User: The target is the phosphocarrier protein HPr from Arthrobacter: MEVSVVVANPRGVHAMLAVRIAAIADGFSGRVFLRLASDPNHSVDASQVTSILSLGAGTDEVVTISCDGPGAEKTVAALVAVLTDVD

The starting nanobody, numbered sequentially along its chain, is: DVQLVESGGGLVQPGGSLRLSCAASGRTFSDYAMGWFRQAPGKEREFVVAISSSGLRADAVSLEGRFTISRDNAKNTVYLQINSLRPEDTAVYYCASTEWRRGRVSPDIDPYDYWGQGTLVTVSS

Co-folded model of the target and the binder:
């Protein structure tokens, strides 16, 4: 399953969001990847906070989530919720 | 309660374009996330695109950006513009909604409380 979503947080994907993303990805039995839609050659493992931060995903940028296997739909939905959270 | 009615489906040729509409009735359209899903014959219902109450989008990447969601709050209507139609796009297209005050969207089917009856899009081979 592969879904694109716009980063809603005014600070982009900063350290606290990256920690939440990594926790969700670590709970999935397979692998979760993130990339910027603008940089399709830079895909990172979403279970690693430093890798997530290396994307440099800013506000209003499009992030693509790739996740395959049982439970992928729920995992992607949880990641979309984090990426769209503005609180 | 929210009631959703899809329209605009029909028979189209490959390479063509089609615009689907989803008219929503209810207390407040602006508080709802809206999504489009589709179900091809013999397949499970799959995510196409969604838009939050604040205008944030989530898109299925496999559809290669050919599907564009928009909303018109004055008409309580959500649209799905489909371009470069292919035979594999043949499906019943469903509009879905759920109330999310924080502007969330979801590619998952489960959180959507309200569904339309669907509109059939047939792309000739």
């Amino acid at each position: 399953m592969e879904v694109s979503v716009v980063v809603a947080n005014p600070r982009g994907v900063h350290a606290m969001l990256a920690v939440r993303i990594a926790a969700i990805a670590d709970g999935f039995s397979g692998r979760v990847f993130l990339r910027l839609a603008s940089d399709p050659n830079h895909s990172v493992d979403a279970s690693q906070v430093t890798s997530i931060l290396s994307l440099g995903a800013g506000t209003d940028e499009v992030v693509t989530i790739s996740c395959d296997g049982p439970g992928a739909e729920k995992t992607v939905a949880a990641l979309v919720a984090v990426l769209t959270d503005v609180d | 309660d929210v009631q959703l009615v899809e329209s605009g489906g029909g028979l189209v040729q490959p390479g063509g374009s089609l615009r689907l509409s989803c008219a929503a009735s209810g207390r407040t359209f602006s508080d709802y996330a809206m999504g489009w899903f589709r179900q091809a014959p013999g397949k499970e219902r799959e995510f196409v695109v969604a838009i939050s109450s604040s205008g944030l989008r989530a898109d299925a990447v496999s559809l290669e950006g050919r599907f564009t969601i928009s909303r018109d709050n004055a008409k309580n209507t959500v649209y799905l513009q489909i371009n470069s139609l292919r035979p594999e796009d043949t499906a019943v297209y469903y509009c879905a909604s759920t109330e999310w005050r924080r502007g969330r969207v979801s590619p998952d089917i489960d959180p959507y409380d309200y569904w339309g009856q669907g509109t059939l899009v047939t792309v000739s081979s």

Expert: All structures and changes in binding described here come from computation, not from measurement.

User: In what direction, if any, would p.Pro107Ile with p.Asp110Gln move predicted binding to the target?

Expert: Sharply downward. In the starting design, Pro107 in the binder's CDR3 loop rests against the target's Met1, Val3, Val76, Ala77 and Val80, while binder Asp110 forms a salt bridge with target Lys74. The variant has no reliable bound model. Isoleucine lacks proline's backbone-constraining ring and glutamine lacks aspartate's charge, so either edit could be responsible.

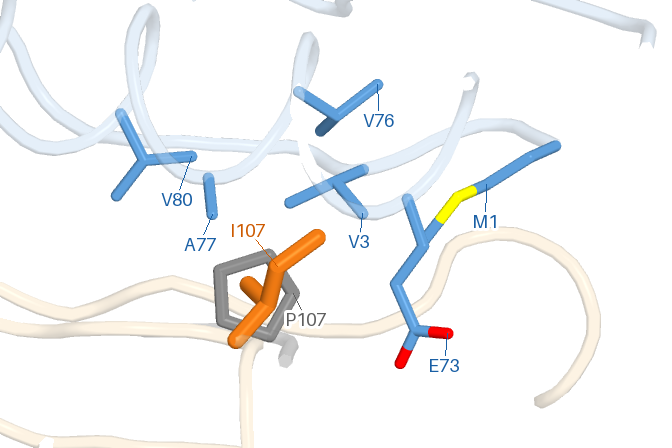
Binder edit p.Pro107Ile near target Met1, Val3, Val76, Ala77 and Val80, with the old side chain gray, the new one orange and target residues blue. Here and below, any dashes link polar atoms that lie close in one sampled model; some don't hold up in repeat predictions, and the text doesn't count them.

User: What happens to binding when the binder carries p.Ser106Lys?

Expert: Predicted binding deteriorates greatly. Ser106, also in CDR3, only grazes Ala77 on the target's helix, and with lysine there the complex cannot be modelled with confidence. A long, charged side chain may not fit where the small serine sits.

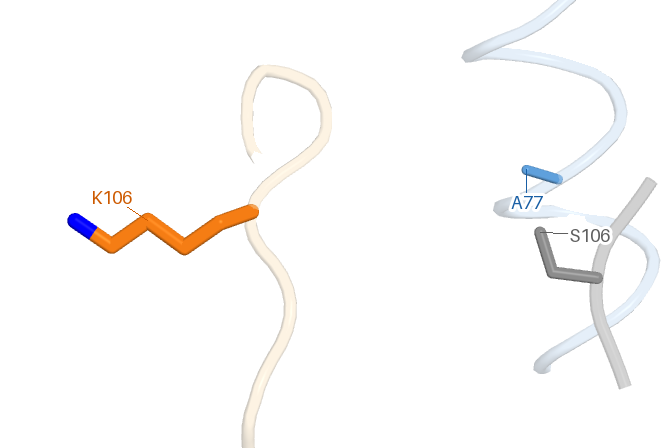
Edit p.Ser106Lys laid onto the starting design's pose, beside target Ala77.

User: Verdict on p.Ser106Tyr?

Expert: Strongly detrimental, by prediction. An aromatic ring could in principle extend serine's faint contact with target Ala77, but no dependable binding arrangement emerges. Tyrosine is uncharged, which suggests that lysine's charge is not the whole problem at this position.

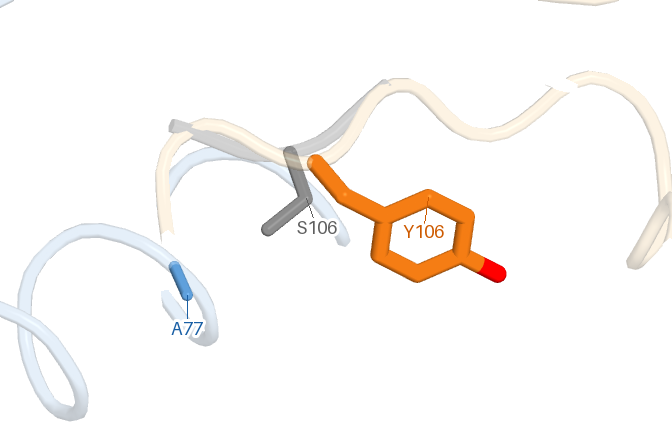
Edit p.Ser106Tyr beside target Ala77.

User: Which way would p.Arg57Tyr with p.Pro107Val move binding?

Expert: Downward, the prediction says, though less steeply than in the earlier steps. Arg57 in the binder's CDR2 hydrogen-bonds to target Val6 backbone to backbone, a bond that needs no particular side chain. Valine at 107 stays hydrophobic but gives up the proline ring that lies between the target's strand and helix. The variant's placement is uncertain, and the two effects cannot be separated.

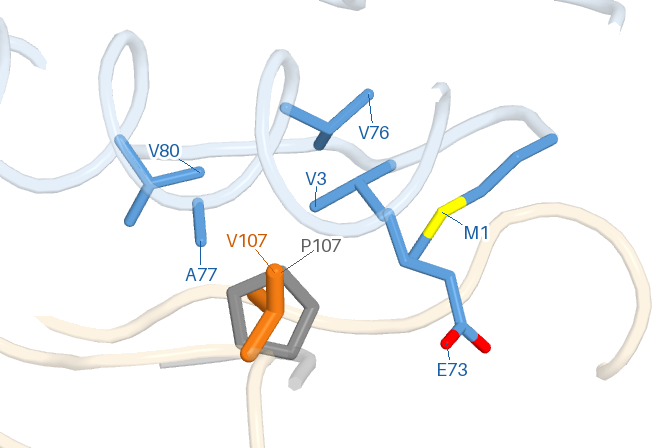
Edit p.Pro107Val near target Met1, Val3, Val76, Ala77 and Val80.

User: What happens when the binder carries p.Ser106Asp?

Expert: Binding is expected to deteriorate severely. The light touch on target Ala77 gives way to a model too uncertain to read. Aspartate is only modestly larger than serine, so this position may be very tight, or serine may help shape the loop.

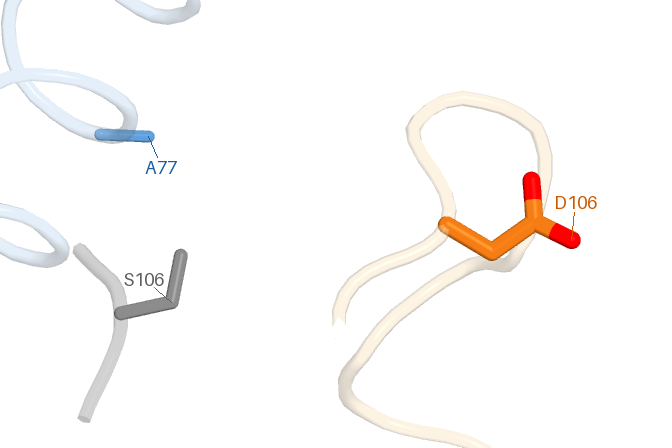
Edit p.Ser106Asp superimposed on the starting design's pose, beside target Ala77.

User: Verdict on p.Pro107Glu?

Expert: Highly detrimental in the prediction, and here the proline is changed alone. It normally covers a nonpolar patch that includes target Val3, Val76 and Val80, whereas the glutamate variant finds no convincing fit. Burying a carboxylate there would be costly, and the loop probably loses rigidity too.

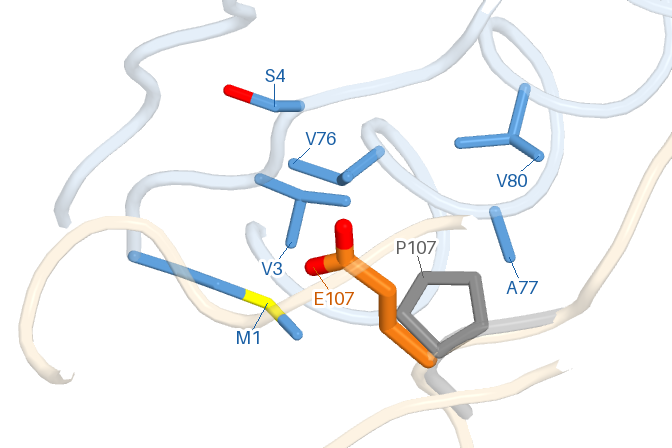
Edit p.Pro107Glu laid onto the starting design's pose, near target Met1, Val3, Val76, Ala77 and Val80.

User: In what direction, if any, would p.Asp108Glu move binding?

Expert: Far downward, as computed. Binder Asp108 lies against target Lys74 and forms a salt bridge with it, while sitting close to the like-charged Glu73. Glutamate keeps the charge and adds a methylene, yet leaves no trustworthy complex. The exact reach of the acid may matter between these oppositely charged target residues.

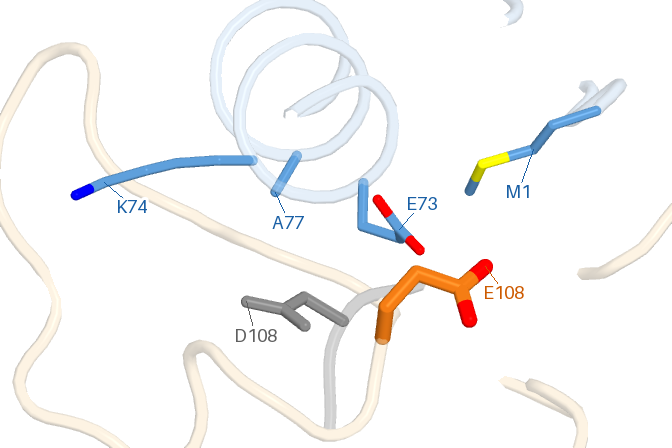
Edit p.Asp108Glu near target Glu73, Lys74 and Ala77.

User: What happens to binding with p.Leu56Ile?

Expert: It probably improves. Leu56 in the binder's CDR2 contacts target Ala8 and Thr84, while isoleucine contacts Ala8 and Val6, shifting toward the target's first strand. Isoleucine branches close to the backbone and favors extended conformations, which may suit a segment running alongside that strand. This variant becomes the working design.

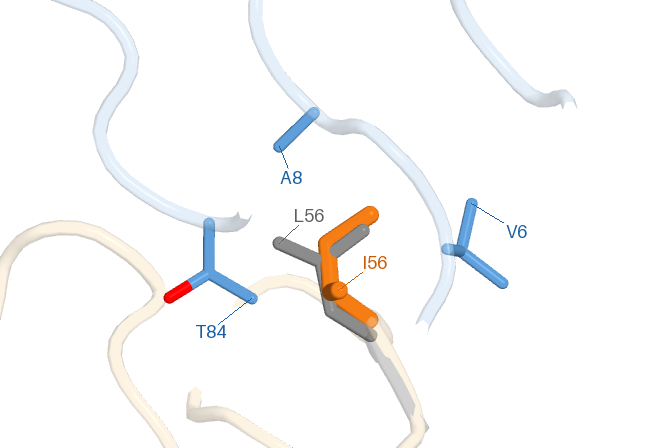
Edit p.Leu56Ile among target Val6, Ala8 and Thr84.

User: Verdict on p.Ser106Leu, added to that design?

Expert: Predicted to be very detrimental. Leucine looks like a natural partner for target Ala77, which serine only brushes, but the binder no longer settles into a credible position. Basic, aromatic, acidic and aliphatic replacements all fare badly. All are larger than serine, so limited room is a plausible common cause.

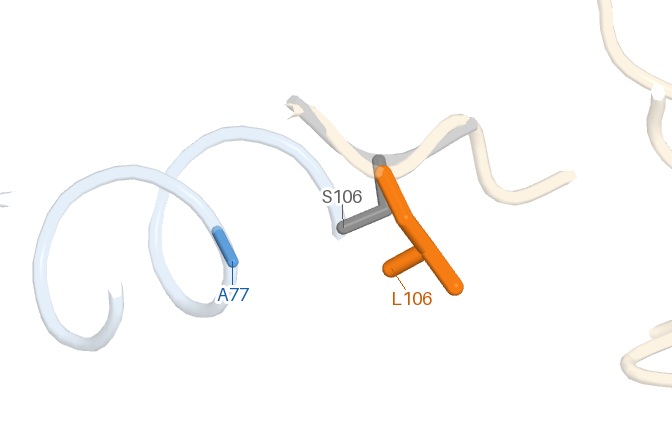
Edit p.Ser106Leu beside target Ala77.

User: Which way would p.Val105Pro move binding?

Expert: Upward, according to the prediction. Val105 in CDR3 only skims target Val5, Val80 and Thr84, whereas proline sits firmly against Val80. Binder Trp100 now reaches target Ala77 and Ala81, binder Arg101 meets Ala81, and Asp108 loses its close like-charge encounter with target Glu73.

In exchange, binder Arg57 loses its backbone bond to Val6, and Pro107 leaves Met1. Proline may hold the loop in a shape that lies better along the helix. The edit joins p.Leu56Ile in the working design.

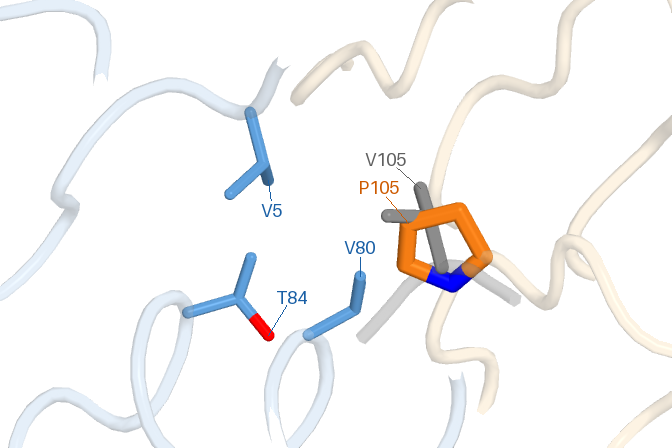
Edit p.Val105Pro near target Val5, Val80 and Thr84.

User: What happens when the binder carries p.Ala58Leu and p.Arg104Ser?

Expert: Binding probably improves. Ala58 in CDR2 contacts only target Val5, while leucine spans Val3, Val5 and Val80, linking strand and helix. In CDR3, Arg104 lies against target Thr84 and pairs with Asp85; serine gives these up and rests on Ala81.

Binder Pro107 regains Met1, but it and framework Phe47 both lose Val3, and framework Val61 loses Ser4. Leucine filling a hydrophobic gap is an attractive explanation, although neither edit is tested alone. Both enter the working design.

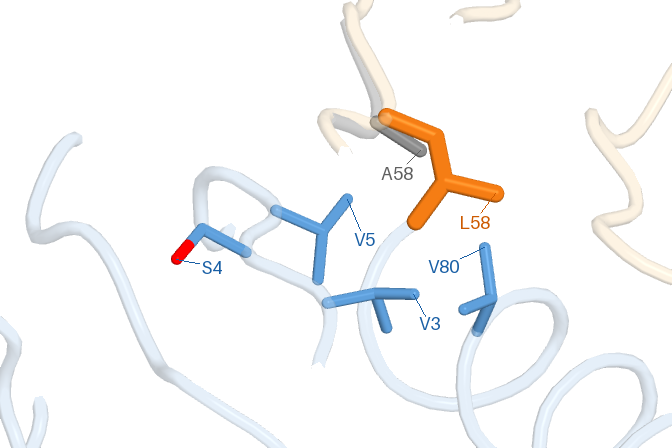
Edit p.Ala58Leu near target Val3, Ser4, Val5 and Val80.

User: Verdict on p.Arg101Pro?

Expert: Neutral, as modelled. Binder Arg101 lies against target Ala81, which proline hardly reaches. Binder Trp100 gains a hydrogen bond to the backbone of Ala77 but loses Ala81, Leu58 loses Val5, and Asp108 loses its salt bridge to Lys74. The gain may offset the losses, or those contacts may be individually dispensable. The working design keeps arginine.

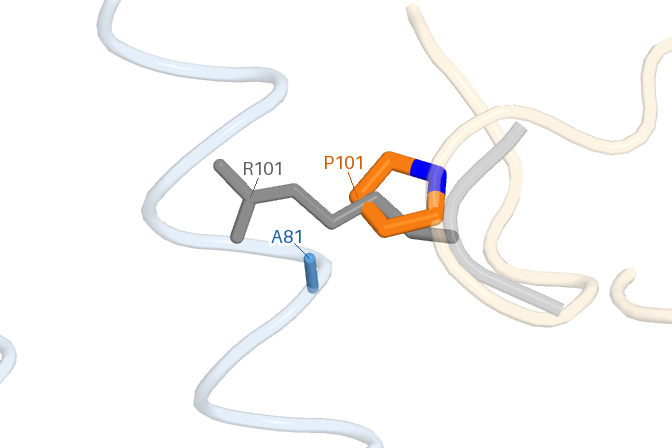
Edit p.Arg101Pro beside target Ala81.

User: In what direction, if any, would p.Leu58Trp move binding?

Expert: Steeply downward, by prediction. Binder Leu58 nestles among target Val3, Val5 and Val80, and with tryptophan no well-defined complex is found. The site accommodates alanine and leucine, so a broad, rigid indole probably overfills it.

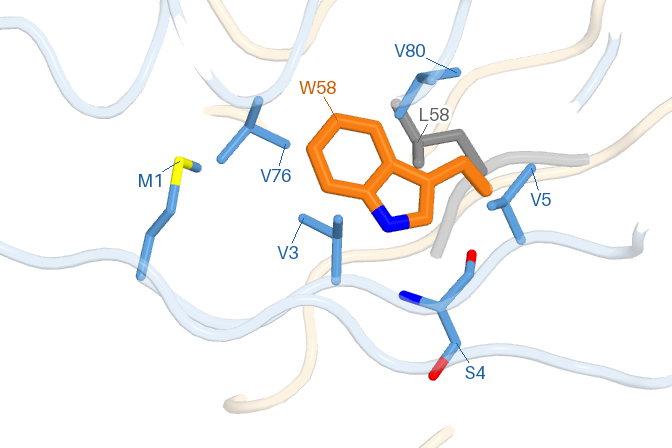
Edit p.Leu58Trp laid onto the working design's pose, near target Val3, Val5, Val76 and Val80.

User: What happens with p.Thr98Pro and p.Asp108Tyr together?

Expert: Predicted binding deteriorates drastically. Binder Thr98, at the base of CDR3, has no consistent contact with the target, while Asp108 now rests against target Glu73 and pairs with Lys74. The variant cannot be placed reliably. Proline could distort the loop's base, and tyrosine replaces a compact acid with a bulky ring, but this step cannot tell those effects apart.

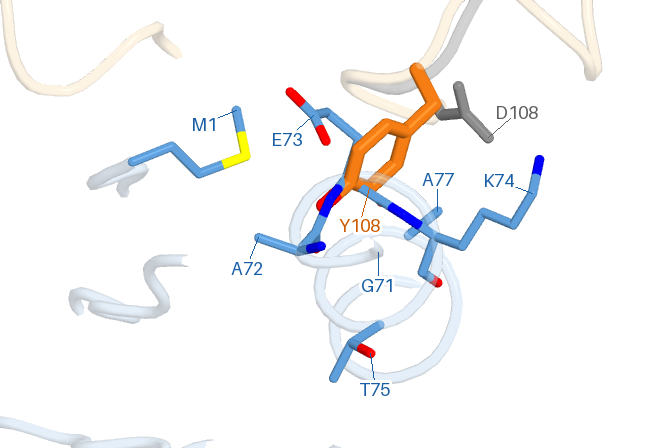
Edit p.Asp108Tyr overlaid on the working design's pose, near target Glu73, Lys74 and Ala77.

User: Verdict on p.Arg101Pro with p.Asp108Tyr?

Expert: Severely detrimental, as computed. The model is too uncertain to show what replaces Arg101's contact with target Ala81, or Asp108's with Glu73 and Lys74. Since p.Arg101Pro alone is neutral, the tyrosine is the likely cause. That neutral variant already lacks the Asp108 salt bridge, and glutamate also fares badly here, so size or loop shape may matter more than charge alone.

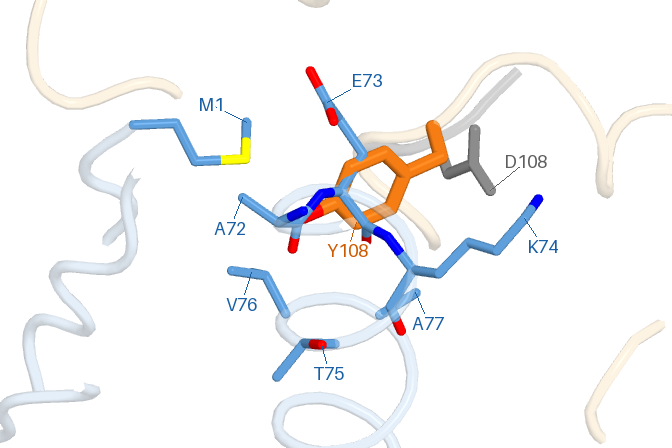
Edit p.Asp108Tyr laid onto the working design's pose, near target Ala72, Glu73, Lys74 and Ala77.

User: Which way would p.Gly103Arg move binding?

Expert: Downward, in the prediction. Neither glycine nor arginine at this CDR3 position makes a lasting contact with the target, but binder Trp100 loses its hold on target Ala77 and Ala81. The effect is probably indirect: glycine permits backbone angles that are difficult for other residues, and the loop may need them to present the tryptophan.

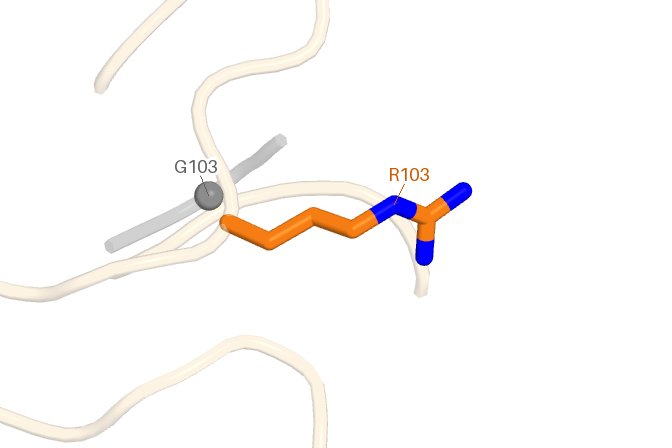
Edit p.Gly103Arg, with no target residue close enough to be drawn.

User: What happens when the binder carries p.Arg101Phe?

Expert: Binding probably deteriorates. Phenylalanine lies against target Ala81 just as arginine does, but neighboring binder Trp100 loses its own contact with that residue. The ring may crowd the tryptophan. However, Trp100 also loses Ala81 in the neutral proline variant, where it gains a hydrogen bond, so the contacts explain this result only in part.

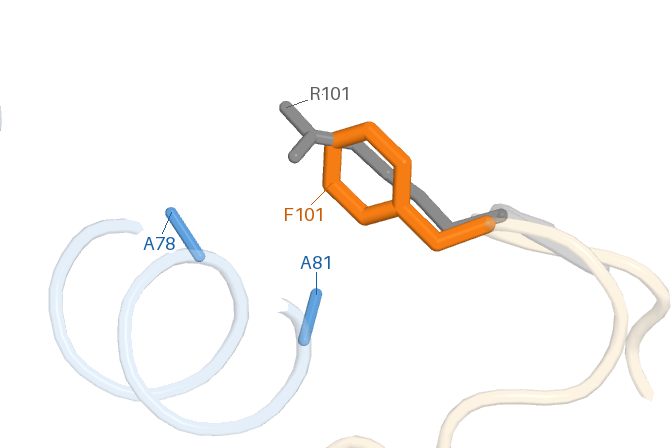
Edit p.Arg101Phe near target Ala78 and Ala81.

User: Which design comes out best overall?

Expert: The working design with p.Leu56Ile, p.Ala58Leu, p.Arg104Ser and p.Val105Pro. It is predicted to bind far better than the starting nanobody, and its interface is modelled with confidence.

Its sequence is: DVQLVESGGGLVQPGGSLRLSCAASGRTFSDYAMGWFRQAPGKEREFVVAISSSGIRLDAVSLEGRFTISRDNAKNTVYLQINSLRPEDTAVYYCASTEWRRGSPSPDIDPYDYWGQGTLVTVSS

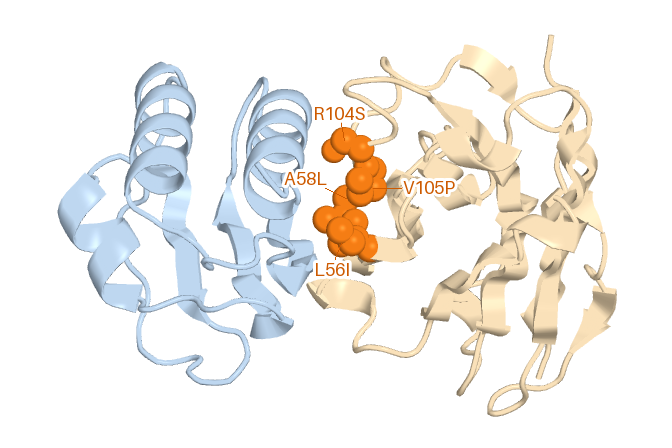
The whole final complex, with the target pale blue, the binder pale orange and the side chains that differ from the start as orange spheres.

User: What does this target want from a binder?

Expert: The predictions favor a binder that covers the target's first strand and the adjacent helix together. Along the strand, binder Asp59 and Val61 make backbone hydrogen bonds with target Ser4 and Glu2. Medium-sized aliphatic side chains suit the surface beside them: Ile56, which in the final model touches target Val6 and Thr84, and Leu58 against Val3, Val5 and Val80.

On the helix, they favor compact prolines, with binder Pro105 on target Val80 and Pro107 on Met1, Val76 and Ala77. Binder Trp100 covers Ala77 and Ala81, while Arg101 and Ser104 also rest on Ala81, although proline is tolerated at 101. Aspartates at binder positions 108 and 110 pair with target Lys74, and the short side chain seems important at 108.

The predictions also favor leaving binder Gly103 and Ser106 small, even though they contribute little direct contact. They weigh against tryptophan at 58, phenylalanine at 101, replacing Pro107, and a longer or bulkier residue at 108. The modelled gains come with a closer hydrophobic fit and, apparently, a CDR3 loop shaped to follow the helix.